# Substitutions in a minibinder against a DUF1798 family protein

The starting design is a 72-residue minibinder, and its target is a DUF1798 family protein from Bacillaceae. All structures and binding effects described here are computed, and none is measured.

Target sequence: MHGNHRLKELTELMLHYSGFIMNRFEQAKGTGEKGDFFEEVKPFADEVRVRAGEWKAETLVWLEQNPQRNLHPKQIDATADNIEMVSIQAFFPETSRKRFMGHIQSIDYVLQSLLDLIKK

Starting design: MSAIEELVDIASEVLQRAWDNPEVARRLNSLMDRVAEGPTREDVEELIDLIAEFGLGDEARKIAEQILDELD

Predicted starting complex, target first:
């Protein structure tokens, strides 16, 4: 199947964002300092939104051509939405750790599952 | 999870929905900062009103009741 290289690259980029988001959240929690809205939060969240949209589009096309029993379009939609949400929340020390980590774990599960499937 | 944490979670959802409206996003971010640094009744009520414009006002007020009661 030609073209899986781009989807693999986007999926790996999304995993990189997830790791950065978690580390930035721990920094915000540790210092108590919120990120600057226009210099940090908005540029980063804008980037994540754009790349998550590209990832979502490529993944949905791939799933249409490669239906999976344990990976559905609804999970792709939710992952794209949720990574954008946590990319904003990571800069707010008041964000609930329990809910934030739950979202990160769910995002990582979907991303890793897809990465494993496209290696075949 | 504290009432402030829950309110910030709702406000973050609204911020995501309003992301393409920079005036609303700026105002919401400012209110979240002020409430987090030291809530006042006025700032909490203004935040709830802004959240309500996106259909989540009842949920936000329910969560904020503890904060508002402590300000009395």
């Amino acid at each position: 199947m030609h073209g899986n290289h781009r989807l693999k690259e986007l999926t790996e980029l999304m995993l990189h964002y997830s790791g950065f988001i978690m580390n930035r959240f721990e920094q915000a929690k540790g210092t108590g300092e919120k990120g600057d809205f226009f210099e940090e939060v908005k540029p980063f969240a804008d980037e994540v939104r754009v790349r998550a949209g590209e990832w979502k589009a490529e993944t949905l096309v791939w799933l249409e051509q490669n239906p999976q029993r344990n990976l559905h379009p609804k999970q792709i939609d939710a992952t794209a939405d949720n990574i954008e949400m946590v990319s904003i929340q990571a800069f707010f020390p008041e964000t609930s750790r329990k809910r934030f980590m739950g979202h990160i774990q769910s995002i990582d599960y979907v991303l890793q599952s897809l990465l494993d499937l496209i290696k075949k | 999870m504290s009432a402030i944490e829950e309110l910030v979670d709702i406000a973050s959802e609204v911020l995501q929905r309003a992301w393409d409206n920079p005036e609303v996003a700026r105002r919401l971010n400012s209110l979240m900062d002020r409430v987090a640094e030291g809530p006042t009744r006025e700032d909490v009520e203004e935040l709830i009103d802004l959240i309500a414009e996106f259909g989540l006002g009842d949920e936000a007020r329910k969560i904020a009741e503890q904060i508002l009661d402590e300000l009395d």

The binder meets the target with two helices and their connecting loop. On helix 1, Asp9 pairs with target Arg99, Leu15 touches target Phe37, and Gln16 lies across target Glu84, Met85 and Ile88. The loop sets Trp19 among target Phe37, Lys42, Ala45 and Ile88. On helix 2, Arg26 rests against target Phe38, while Asn29 and Asp33 engage target Lys34.

## Step 1: S12I

S12I gives a far better predicted binder than the starting design. On binder helix 1, Ser12 only grazes target Gln89, whereas isoleucine reaches target Ile88, Gln89 and Phe92. Its branched hydrocarbon probably buries nonpolar surface that serine leaves uncovered. Binder Glu6 also gains a salt bridge to target Arg99. This variant becomes the running best.

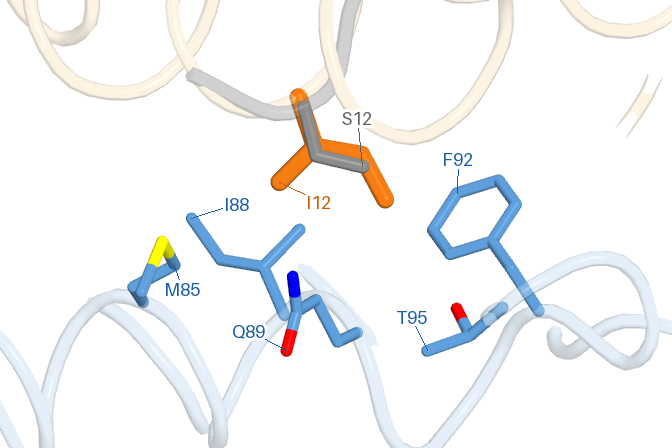
S12I near target Ile88, Gln89 and Phe92, with the old side chain gray, the new one orange and target residues blue. These views use one predicted model apiece and draw its polar contacts as dashes; the text follows the consensus of the predictions, so the two can differ.

## Step 2: R26L

With R26L, the design is a far poorer predicted binder than the running best. Leucine keeps this helix 2 position against target Phe38 and adds target Phe37, so local contacts do not explain the drop. Distant binder residues Met1, Ile4 and Glu5 lose contacts, which may reflect a shifted pose. Arg26 stays.

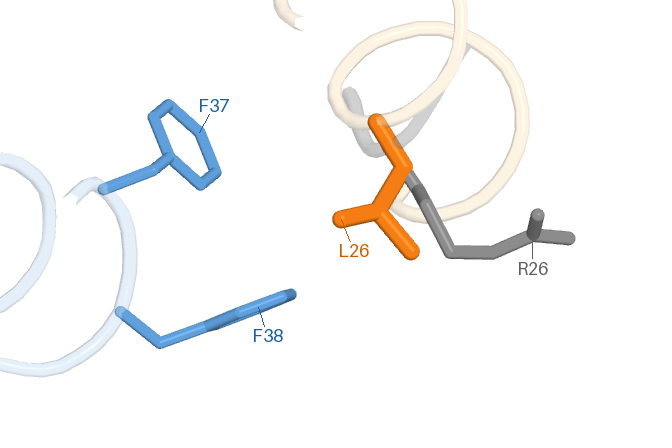
R26L beside target Phe37 and Phe38.

## Step 3: W19L+D33Y

W19L+D33Y makes a much poorer predicted binder and is dropped. In the binder loop, Leu19 still meets target Phe37 and Lys42, but loses tryptophan's contacts with target Ala45, Arg49 and Ile88 and its hydrogen bond to target Asp46. On helix 2, Tyr33 trades the salt bridge to target Lys34 for packing and a hydrogen bond to the backbone of target Gly35. Either loss could matter.

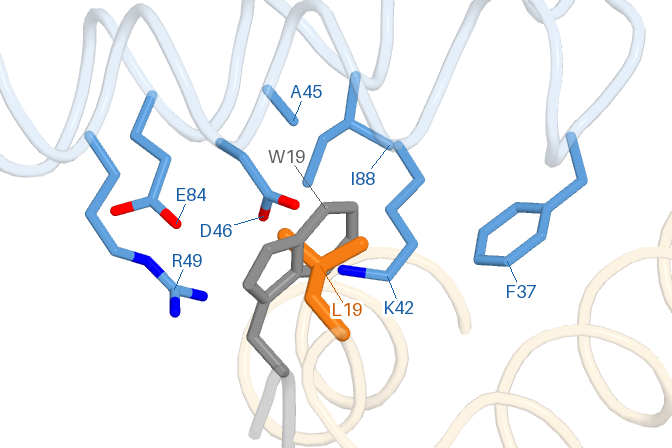
W19L among target Phe37, Lys42, Ala45, Asp46 and Ile88.

## Step 4: E6Y+V8Y+D9H

A far poorer predicted binder results from E6Y+V8Y+D9H. In the running best, helix 1 residues Glu6 and Asp9 both pair with target Arg99, and Val8 touches target Glu94. Removing both negative charges or adding bulk may be costly, but the variant has no reliable placement from which to read contacts. Nothing carries forward.

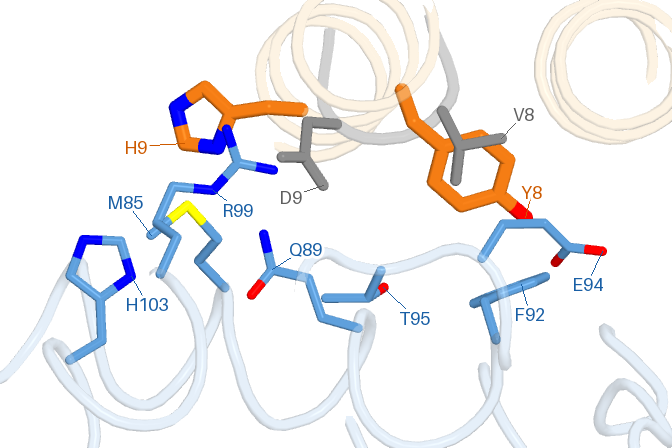
D9H and V8Y near target Gln89, Glu94 and Arg99.

## Step 5: M1T+E5Y+D33K

The M1T+E5Y+D33K variant is a poorer predicted binder and is set aside. At the binder's N terminus, Thr1 loses methionine's contacts with target Ser96 and Arg99, although Tyr5 on helix 1 adds target Glu94. Binder Lys33 hardly reaches target Lys34, and this charge reversal, which removes a salt bridge, plausibly contributes.

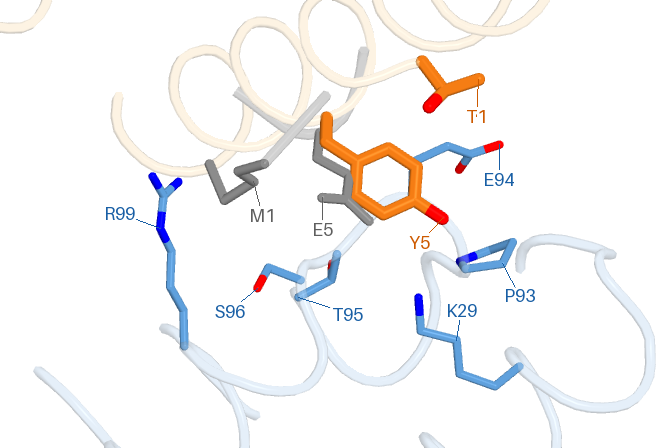
E5Y and M1T alongside target Glu94, Ser96 and Arg99.

## Step 6: M1Q

M1Q leaves predicted binding about the same. Binder Gln1 hydrogen-bonds to target Ser96 in place of methionine's packing against that residue and target Arg99, while binder Glu5 loses its contact with Ser96. The exchange appears roughly even, and the running best keeps Met1.

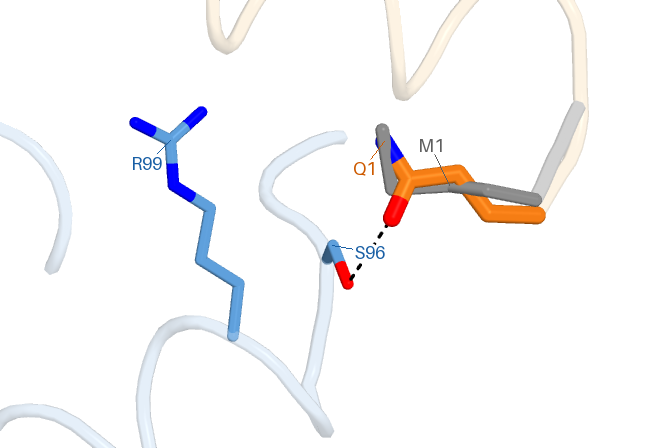
M1Q next to target Ser96 and Arg99.

## Step 7: I12F+L15A

I12F+L15A yields a much poorer predicted binder. Its position on the target is uncertain, so only the old helix 1 contacts offer clues. Phenylalanine may crowd the space by target Ile88, Gln89 and Phe92, while alanine may be too short to reach target Phe37. The binder keeps Ile12 and Leu15.

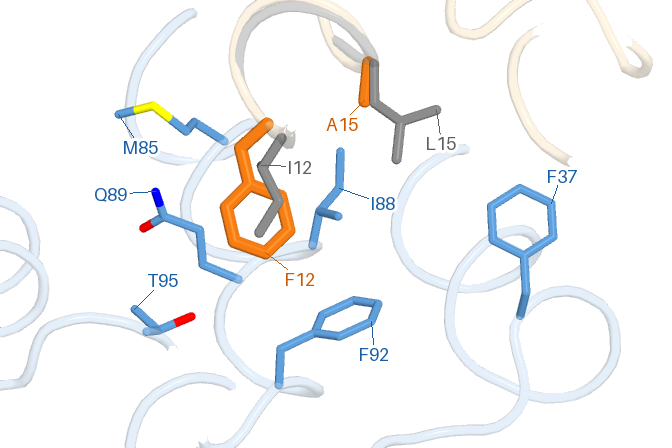
I12F and L15A with target Phe37, Ile88, Gln89 and Phe92.

## Step 8: E6R+A25V+R26F

Combining E6R+A25V+R26F produces a far poorer predicted binder, which is discarded. E6R puts a positive charge where the binder had paired with target Arg99. The other substitutions reshape helix 2 where Ala25 and Arg26 meet target Phe37 and Phe38. Repulsion and poor fit are both possible, but no dependable pose distinguishes them.

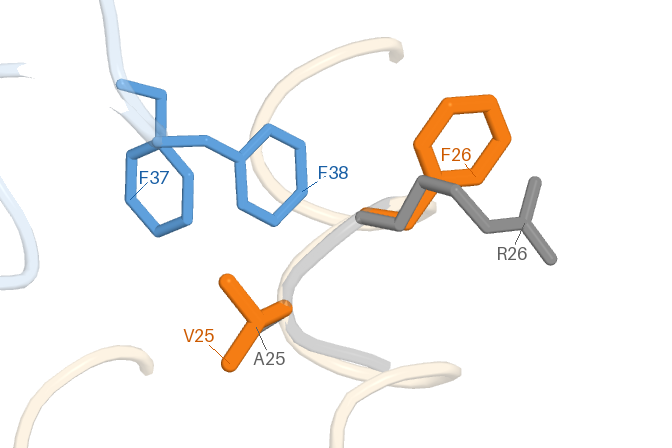
R26F and A25V, laid onto the earlier design's pose, beside target Phe37 and Phe38.

## Step 9: I4V+Q16F+N29D

With I4V+Q16F+N29D, the design is a better predicted binder and becomes the running best. On helix 1, Val4 preserves the contact with target Glu94. Binder Phe16 gives up a hydrogen bond to the backbone of target Asp81 but covers target Ile88 as well as Glu84 and Met85. On helix 2, Asp29 turns a hydrogen bond with target Lys34 into a salt bridge. Added burial and charge pairing may both help, even though binder Asp20 loses its bridge to target Arg49.

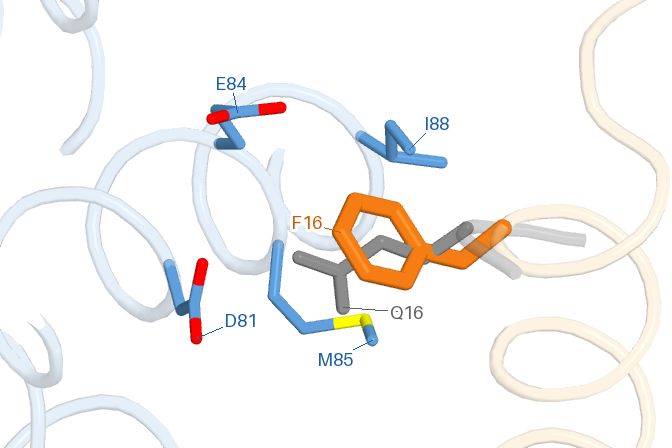
Q16F against target Asp81, Glu84, Met85 and Ile88.

## Step 10: M1S+D9Q+L15V

As a predicted binder, M1S+D9Q+L15V is roughly level with the running best. Binder Ser1 only brushes target Ser96 and Arg99. On helix 1, Gln9 loses the salt bridge to target Arg99 but keeps a hydrogen bond to target Gln89, and Val15 still reaches target Phe37. These positions seem to tolerate modest changes, though none is kept.

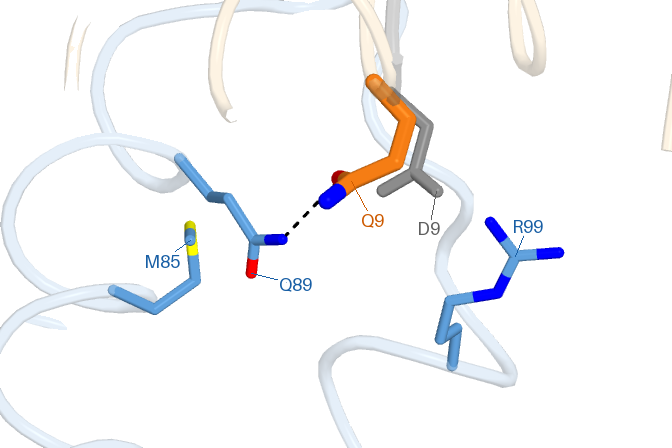
D9Q near target Met85, Gln89 and Arg99.

## Step 11: W19Y+D33W

W19Y+D33W is a far poorer predicted binder, so the running best stands. Tyrosine offers the binder loop a smaller ring with a differently placed hydrogen-bond donor, and binder Trp33 cannot form a salt bridge with target Lys34. Both explanations are tentative because the variant cannot be placed with confidence.

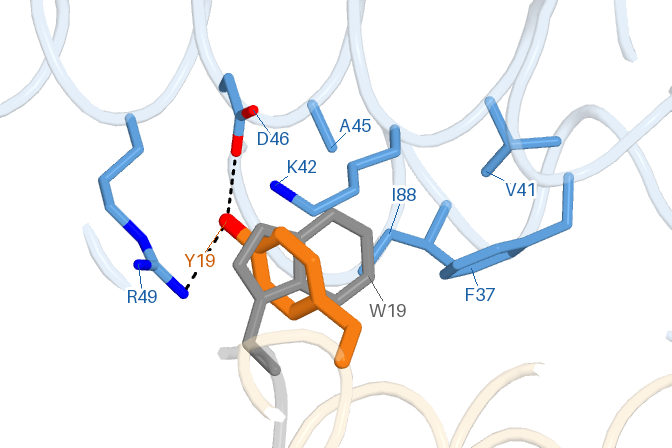
W19Y amid target Phe37, Lys42, Asp46 and Arg49.

## Step 12: D9I+L15Y+R26Q

The design becomes a much poorer predicted binder with D9I+L15Y+R26Q. Binder Ile9 cannot make aspartate's polar bonds to target Gln89 and Arg99, Tyr15 adds bulk near target Phe37, and Gln26 shortens the side chain that met target Phe38. The modelled complex is too uncertain to show which matters, and none is retained.

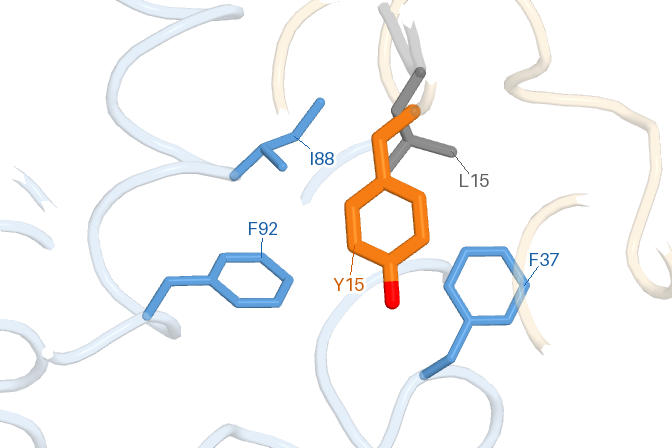
L15Y beside target Phe37, Ile88 and Phe92.

## Step 13: F16M+D20L+D29L

F16M+D20L+D29L gives a far poorer predicted binder and is not adopted. The binder loses the ring lying on target Met85 and Ile88, a loop charge near target Lys42 and Arg49, and a helix 2 charge paired with target Lys34. Leucines probably suit those basic neighbours badly, although no trustworthy pose confirms this.

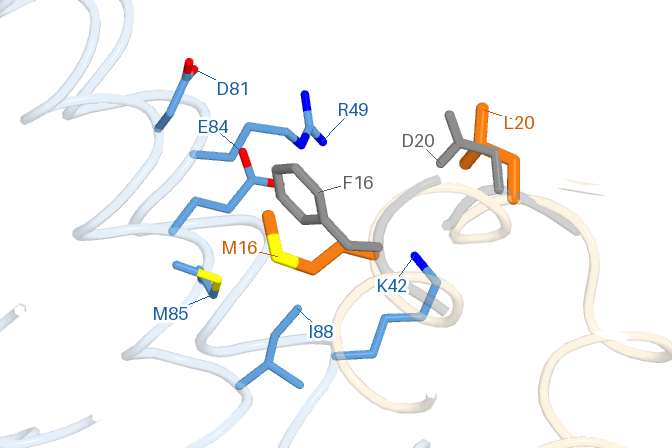
F16M and D20L with target Lys42, Arg49, Glu84 and Met85.

## Step 14: F16R+P22D

A better predicted binder comes from F16R+P22D, now the running best. Binder Arg16 keeps contact with target Met85 and Ile88, forms salt bridges to target Asp81 and Glu84, and hydrogen-bonds to the Asp81 backbone. A hydrocarbon stem with a positive tip seems suited to this partly nonpolar, partly acidic patch. On helix 2, Asp22 touches target Phe38 as proline did, and binder Asp20 gains a salt bridge to target Lys42. The contacts suggest a role for arginine, but neither substitution is tested alone.

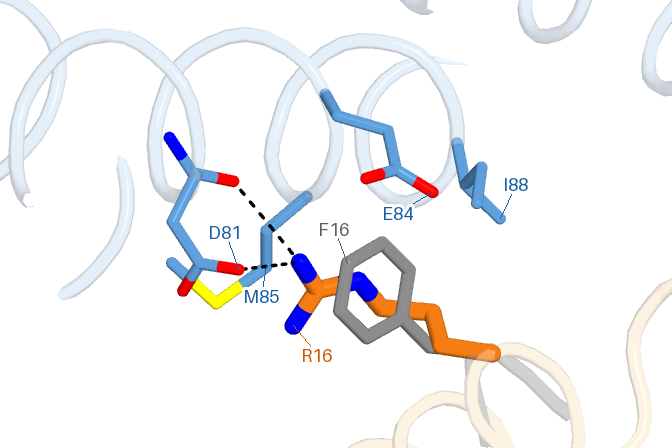
F16R against target Asp81, Glu84, Met85 and Ile88.

## Step 15: L15W+W19Q+D33Y

L15W+W19Q+D33Y makes a much poorer predicted binder, and nothing is kept. The substitutions add helix 1 bulk beside target Phe37, remove the loop's broad indole ring, and take away a charged partner of target Lys34. Any of these could contribute, and the new contacts remain unresolved.

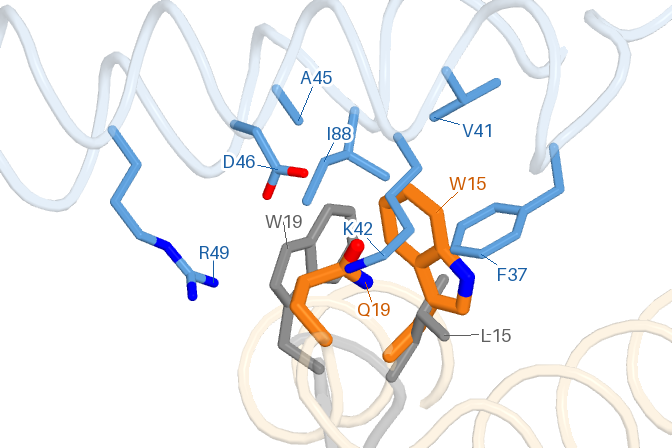
W19Q and L15W, laid onto the earlier design's pose, among target Phe37, Lys42, Asp46 and Ile88.

## Step 16: L15F+R16Q+W19R

The L15F+R16Q+W19R variant is a poorer predicted binder, leaving the running best unchanged. Binder Phe15 extends its packing to target Lys42 and Ile88, but Gln16 forfeits arginine's salt bridges. Binder Arg19 pairs with target Asp46 and Glu84, yet loses much of tryptophan's packing and sits close to the like charge of target Arg49. The gains apparently fail to cover the losses.

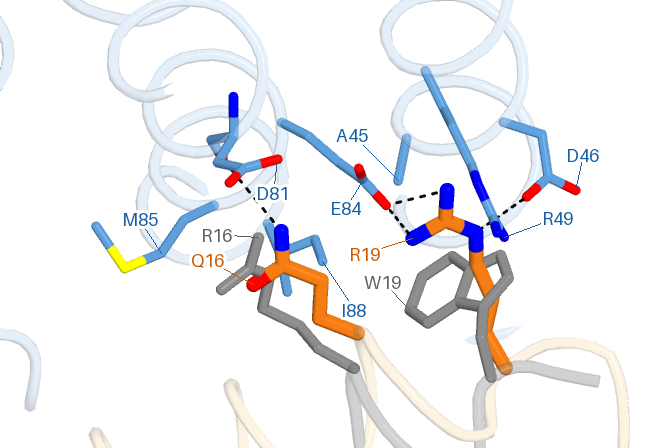
W19R and R16Q near target Asp46, Arg49, Asp81 and Glu84.

## The final design

The overall best is the step 14 design, which carries I4V+S12I+Q16R+P22D+N29D relative to the start. It is a far better predicted binder than the starting design, with a confidently modelled interface.

Final sequence: MSAVEELVDIAIEVLRRAWDNDEVARRLDSLMDRVAEGPTREDVEELIDLIAEFGLGDEARKIAEQILDELD

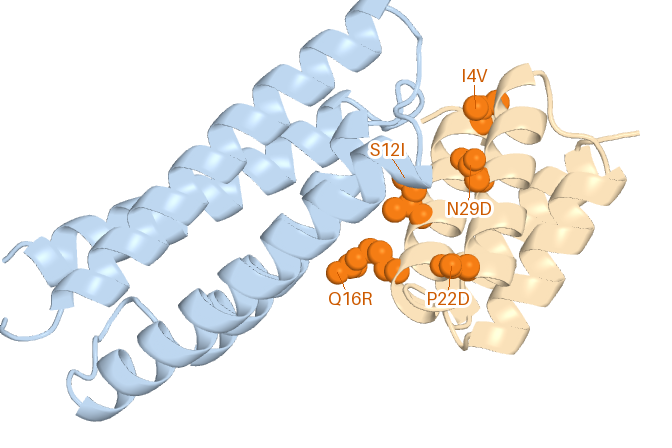
The whole final complex, with the target pale blue, the binder pale orange and side chains that differ from the start as orange spheres.

## What this target wants from a binder

The predictions favor a closely fitted nonpolar centre. The clearest evidence is for isoleucine at binder position 12, against target Ile88, Gln89 and Phe92. Binder position 15 accepts leucine or valine against target Phe37. Tryptophan at binder position 19 combines broad packing with a hydrogen bond to target Asp46, and every variant replacing it fares worse, though each also carries other substitutions.

Around that centre, the predictions favor complementary charges: binder Arg16 against target Asp81 and Glu84, binder Asp29 and Asp33 against target Lys34, binder Asp20 near target Lys42, and at least one acid from binder positions 6 and 9 near target Arg99. These preferences are inferred from combined substitutions. Binder position 1 is comparatively tolerant.

The predictions disfavor replacing binder Arg26, beside target Phe38, with leucine. Less directly, they argue against large rings at binder positions 12 and 15, and against stripping the acids that face the target's basic residues.